Student: The target is formylmethionine deformylase from Coriobacteriia: MIREIITDEEILSKPCDAATAADAAIADDLVETLLASDEAVCLAANQIGETKRIVAYLNEAGRPQVMYNPRVTQKLKPYTAVEACLSRDEPTAVTRYDWVRVSYEVLVDGELVERKKKIEGNAAQAVQHMIDHCEGILV

The starting nanobody, numbered sequentially, is: QVQLQESGGGLVQPGGSLRLSCAASGSIFNIRFAGWYRQAPGKQREPVAISINEDNTKYAEPVKGRFTISRDNAQNKVYLQMNSLKPEDTAVYYCWLILRLQSFASWGQGTQVTVSS

Predicted starting complex, target first:
């Protein structure tokens, strides 16, 4: 189901709850909403009104990637980025890391399975942006 | 991705003026946000000016009243008019912009501004 992007800062500023395999329908809505948007390359579940730690982004091939409960475990090469999202009408200056290691989960046969990945560049920026949303940080 | 090129930098005496220009190349897009940062030797990159839209601009305190950001969306250009320049304005100036279809800023390579007697 394609969902409306919310702008309610009270919802967006709440730290999100851990996601479980029972939240798969939220992930499906997130992917559909992301793919329907010409503007977004990444989207967090709280931007569609769901306070769960689920994020989606488009990889270099334009294919959606879903992460449950993502967290950065290592970070290197800080830089200043300026970012905007669909939920806000002003940009935000943030410190980002050009290289990150991310621990997260993927849904496999009805269960969440842990994954670890080294991510660089634009994808690293997108994942960090979405993890801020999961923490209730307005970006 | 959009390619940005700054121009208009150079050497100027204190009290002088410069106009920086930032040209965006590629397909015509609507600029959503634009701005300028600067970086002096040995310092972190710091904000100078931001254009939220054509009617809404904000400035860092050290440059208020002296610098003006503007944009020409039809020509994909962003400008920084710098008046009453001081030695502490000496830095590399970087433009950035976010297009309506993008979440993350594109940055230029920078142009040097030197204010010296």

All structures and binding effects here are predictions and may be mistaken.

Does S103T with A105G, both in CDR3, match, exceed or trail the starting design?

Tutor: It trails far behind in predicted binding. S103 and A105 make backbone hydrogen bonds with target A84 and V82, but the candidate has no reliable pose. Glycine may loosen this pairing, and it lacks the methyl that rests on V82.

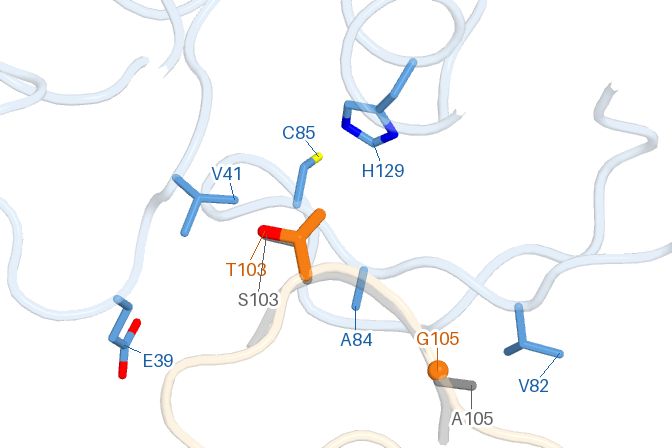
S103T and A105G near target V82 and A84, with old side chains gray, new ones orange and target residues blue. In every panel, a dashed line is a polar contact in that particular model; the description keeps to bonds found in a majority of the models.

Student: True or false: I50P in CDR2 with F104S weakens binding.

Tutor: True, predicted binding falls sharply, with no credible placement. I50 touches target P91, while F104 lies against target E83 and helix residues Q125, A126 and H129. Serine probably leaves that surface uncovered, and proline may distort the binder.

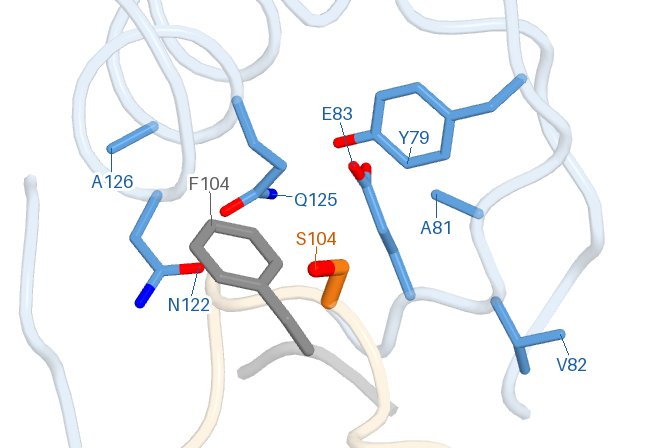
F104S near target E83, Q125 and A126.

Student: Does F104P with A105P reduce affinity?

Tutor: Yes, modelled affinity drops steeply, and the pose is uncertain. The F104 ring is gone, and proline at 105 has no amide hydrogen to offer target V82.

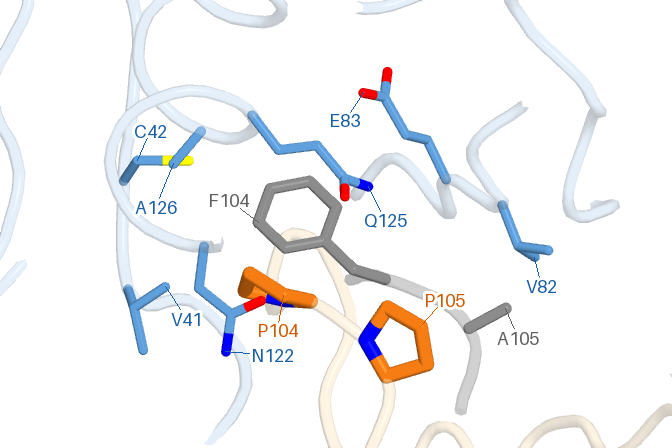
F104P and A105P near target V82, E83 and Q125.

Student: How does I50M with L101R in CDR3 compare?

Tutor: It is predicted to bind better and becomes the incumbent. M50 keeps the contact with target P91. L101 touches target D38 and E39, and R101 only D38. A positive charge plausibly suits this acidic loop, though the contacts show no clear gain.

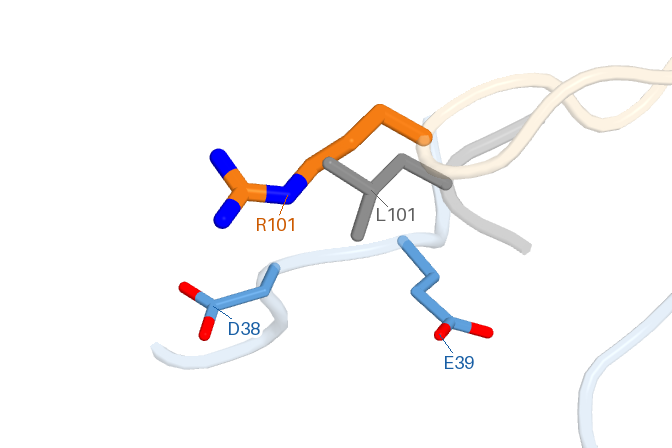
L101R beside target D38 and E39.

Student: True or false: R100Q with F104I binds less well than the incumbent.

Tutor: False, predicted binding is about equal, so the incumbent stays. Q100 loses arginine's salt bridge to target E39, and I104 keeps target E83, Q125 and A126 but loses H129. New contacts may compensate: binder F29 meets E39, and binder R32 hydrogen-bonds to the backbone of target A84 and C85.

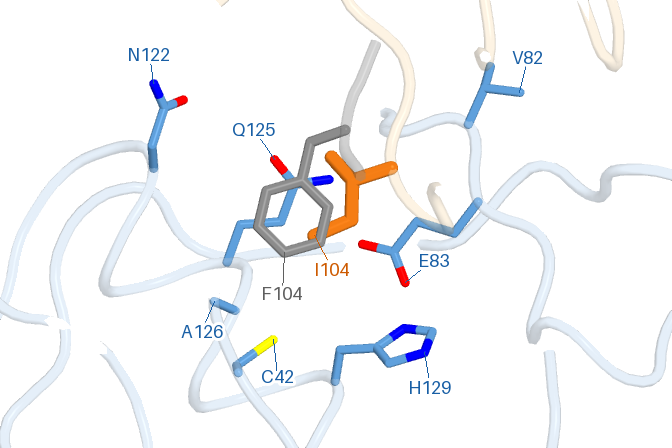
F104I near target E83, Q125, A126 and H129.

Student: Does R101S with F104H lower affinity?

Tutor: Yes, greatly, according to the prediction, which finds no dependable pose. Serine removes the charge near target D38, and histidine may be too polar for a site that accepts phenylalanine or isoleucine.

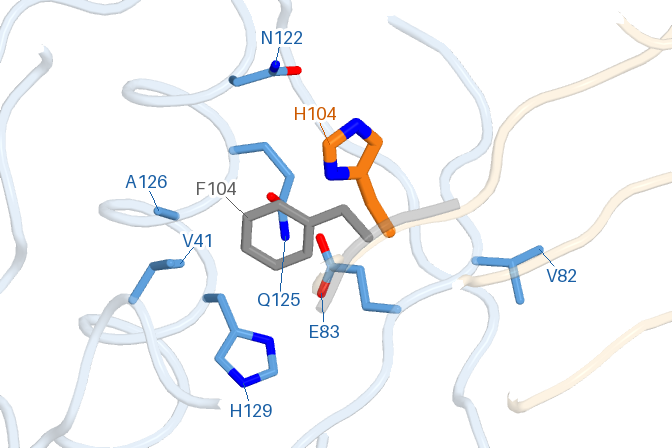
F104H near target E83, Q125 and H129.

Student: Where does W96Y with A105M, both in CDR3, stand against the incumbent?

Tutor: Far below it in computed binding. Y96 still touches target V82. M105 contacts target A81 and V82 but loses alanine's backbone hydrogen bond. The binder shifts, and its R100 loses the salt bridge to target E39. Methionine may be too bulky for close backbone pairing.

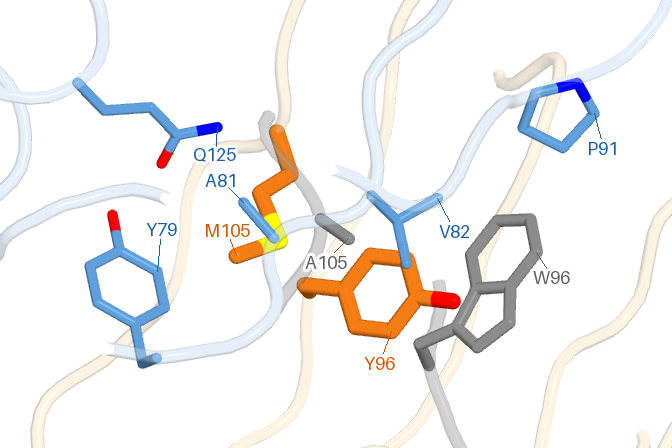
A105M and W96Y near target A81, V82 and P91.

Student: True or false: I52L in CDR2 with S103V weakens binding.

Tutor: False, predicted binding improves, making this the incumbent. L52 keeps target E90 and adds P91. V103 retains the backbone bond to target A84 and adds H129, while binder F104 gains target C42. Extra packing may outweigh the loss of binder R100's salt bridge.

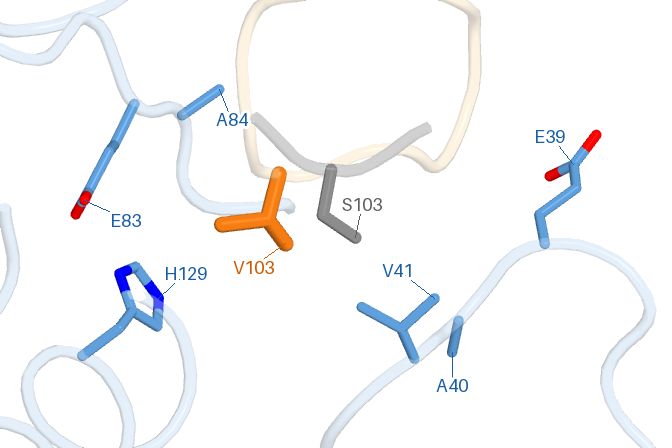
S103V near target A84 and H129.

Student: Does R101L with V103S reduce affinity?

Tutor: Yes, modelled affinity decreases. L101 still touches target E39 but cannot make the salt bridge R101 now forms there. S103 keeps its backbone bond but loses target H129. Binder F33 also loses target D89 and E90, so no single cause stands out.

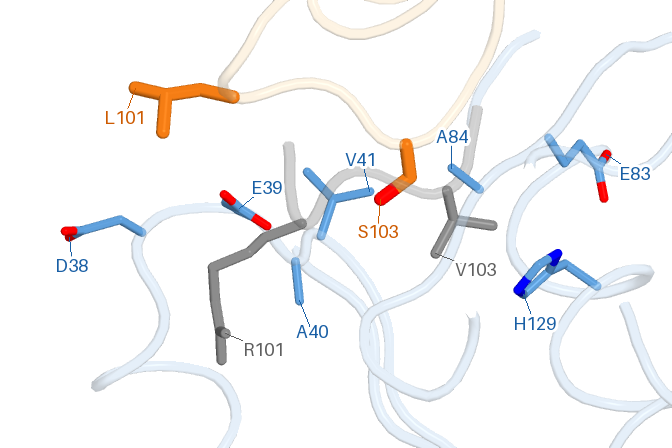
V103S and R101L near target E39, A84 and H129.

Student: Does F33Y in CDR1 with R101H match, exceed or trail the incumbent?

Tutor: It is predicted to trail. F33 sits against target A84, D89, E90 and P91. Tyrosine keeps E90 and P91 and hydrogen-bonds to the D89 backbone, but loses A84. H101, probably mostly neutral, touches target E39 without the salt bridge.

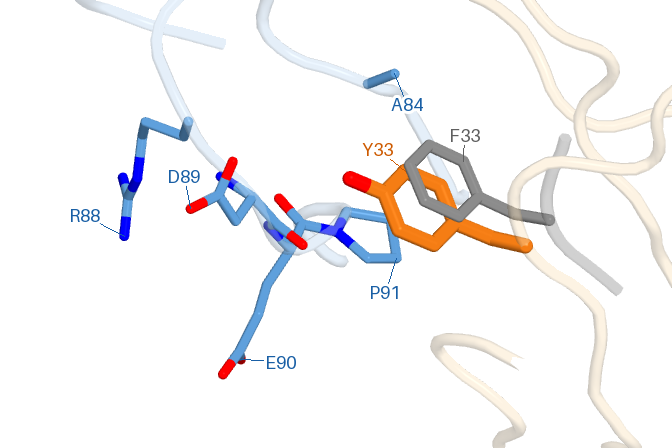
F33Y near target A84, D89, E90 and P91.

Student: True or false: I98V in CDR3 with F104W binds less well.

Tutor: True, far less well in the prediction, with no trustworthy pose. Valine shortens a side chain lying on target V82 and E83, while tryptophan may overfill the space between target C42 and the helix.

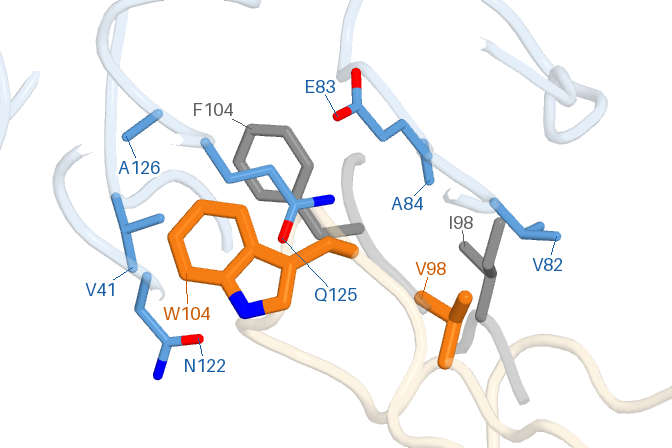
F104W and I98V near target V82, E83 and Q125.

Student: Does F33L with A105K lower affinity?

Tutor: Yes, expected affinity falls a long way, and the binder cannot be placed reliably. Leucine removes the flat ring beside target P91, and lysine puts a long, charged side chain by hydrophobic target V82. Either could be responsible.

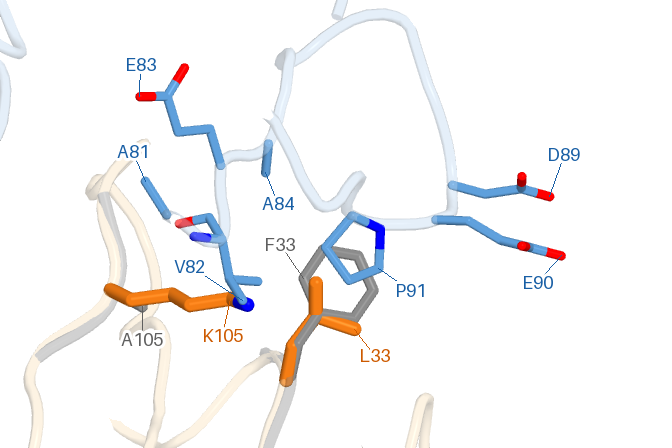
F33L and A105K, laid onto the earlier design's pose, near target V82, A84 and P91.

Student: How does R32K in CDR1 with V103D compare?

Tutor: It is predicted to bind better and becomes the incumbent. K32 loses arginine's hydrogen bond to the target R88 backbone and has no stable contact. D103 keeps the backbone bond to target A84 and trades H129 for V41. Binder I98 gains target P91 and binder R100 gains E39 and V41, while binder F33 and L52 lose some packing. These mixed changes leave the improvement unexplained.

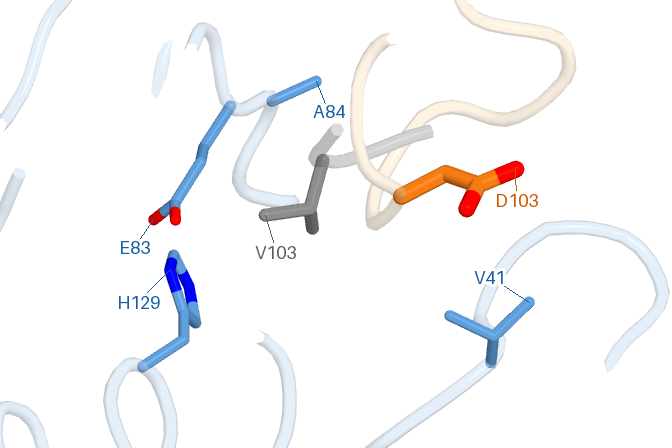
V103D near target V41, A84 and H129.

Student: True or false: M50Y with I98Y weakens binding.

Tutor: True, predicted binding is much weaker, with no convincing pose. M50 and I98 both touch target P91, and I98 also covers target V82 through A84. Two large rings probably crowd that space.

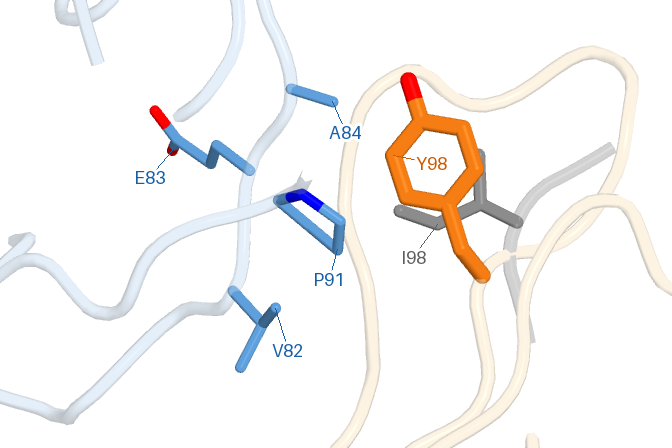
I98Y near target V82, E83, A84 and P91.

Student: Does R101S with D103E reduce affinity?

Tutor: Yes, modelled affinity declines. The longer E103 gives up target V41 but hydrogen-bonds to target Q47, H129, H133 and the L86 backbone. S101 still bonds to target E39, but loses arginine's contact with L86 and backbone pairing with E39 and C85. Binder I98 loses target A84 and P91. Those losses, or the cost of burying glutamate, may outweigh the new bonds.

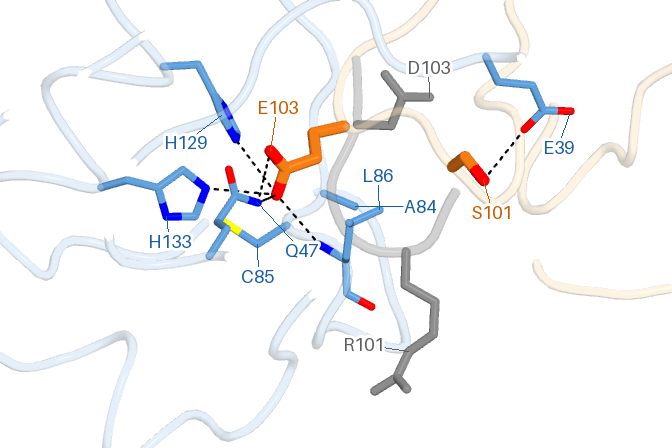
D103E and R101S, with the old binder laid onto the new pose, near target E39, Q47, H129 and H133.

Student: Which design is best overall?

Tutor: The one carrying R32K, I50M, I52L, L101R and S103D, predicted to bind far better than the start: QVQLQESGGGLVQPGGSLRLSCAASGSIFNIKFAGWYRQAPGKQREPVAMSLNEDNTKYAEPVKGRFTISRDNAQNKVYLQMNSLKPEDTAVYYCWLILRRQDFASWGQGTQVTVSS

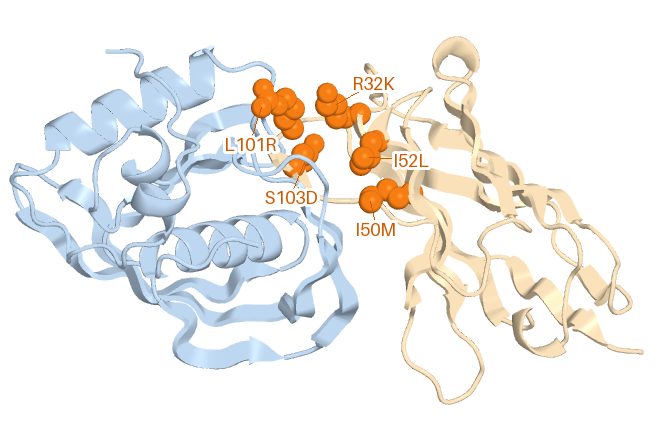
The final complex, with target pale blue, binder pale orange and side chains that differ from the start as orange spheres.

Student: What does this target want from a binder?

Tutor: The predictions favor a CDR3 that pairs with the target backbone: binder R101 with E39 and C85, Q102 with E39 and V41, D103 with A84, and A105 with V82. They favor arginine at 101 by the acidic loop, aspartate or valine at 103, and phenylalanine at 104 against the helix, with isoleucine apparently tolerated. Binder F33, Y37, M50, W96, I98 and W107 cover the hydrophobic surface around target V82 and P91, while binder L52 touches target E90 and binder K58 forms a salt bridge with it.

They disfavor replacing A105, putting polar residues, proline or tryptophan at 104, and placing tyrosines at 50 and 98. Every substitution comes paired with another, so these individual preferences remain inferences.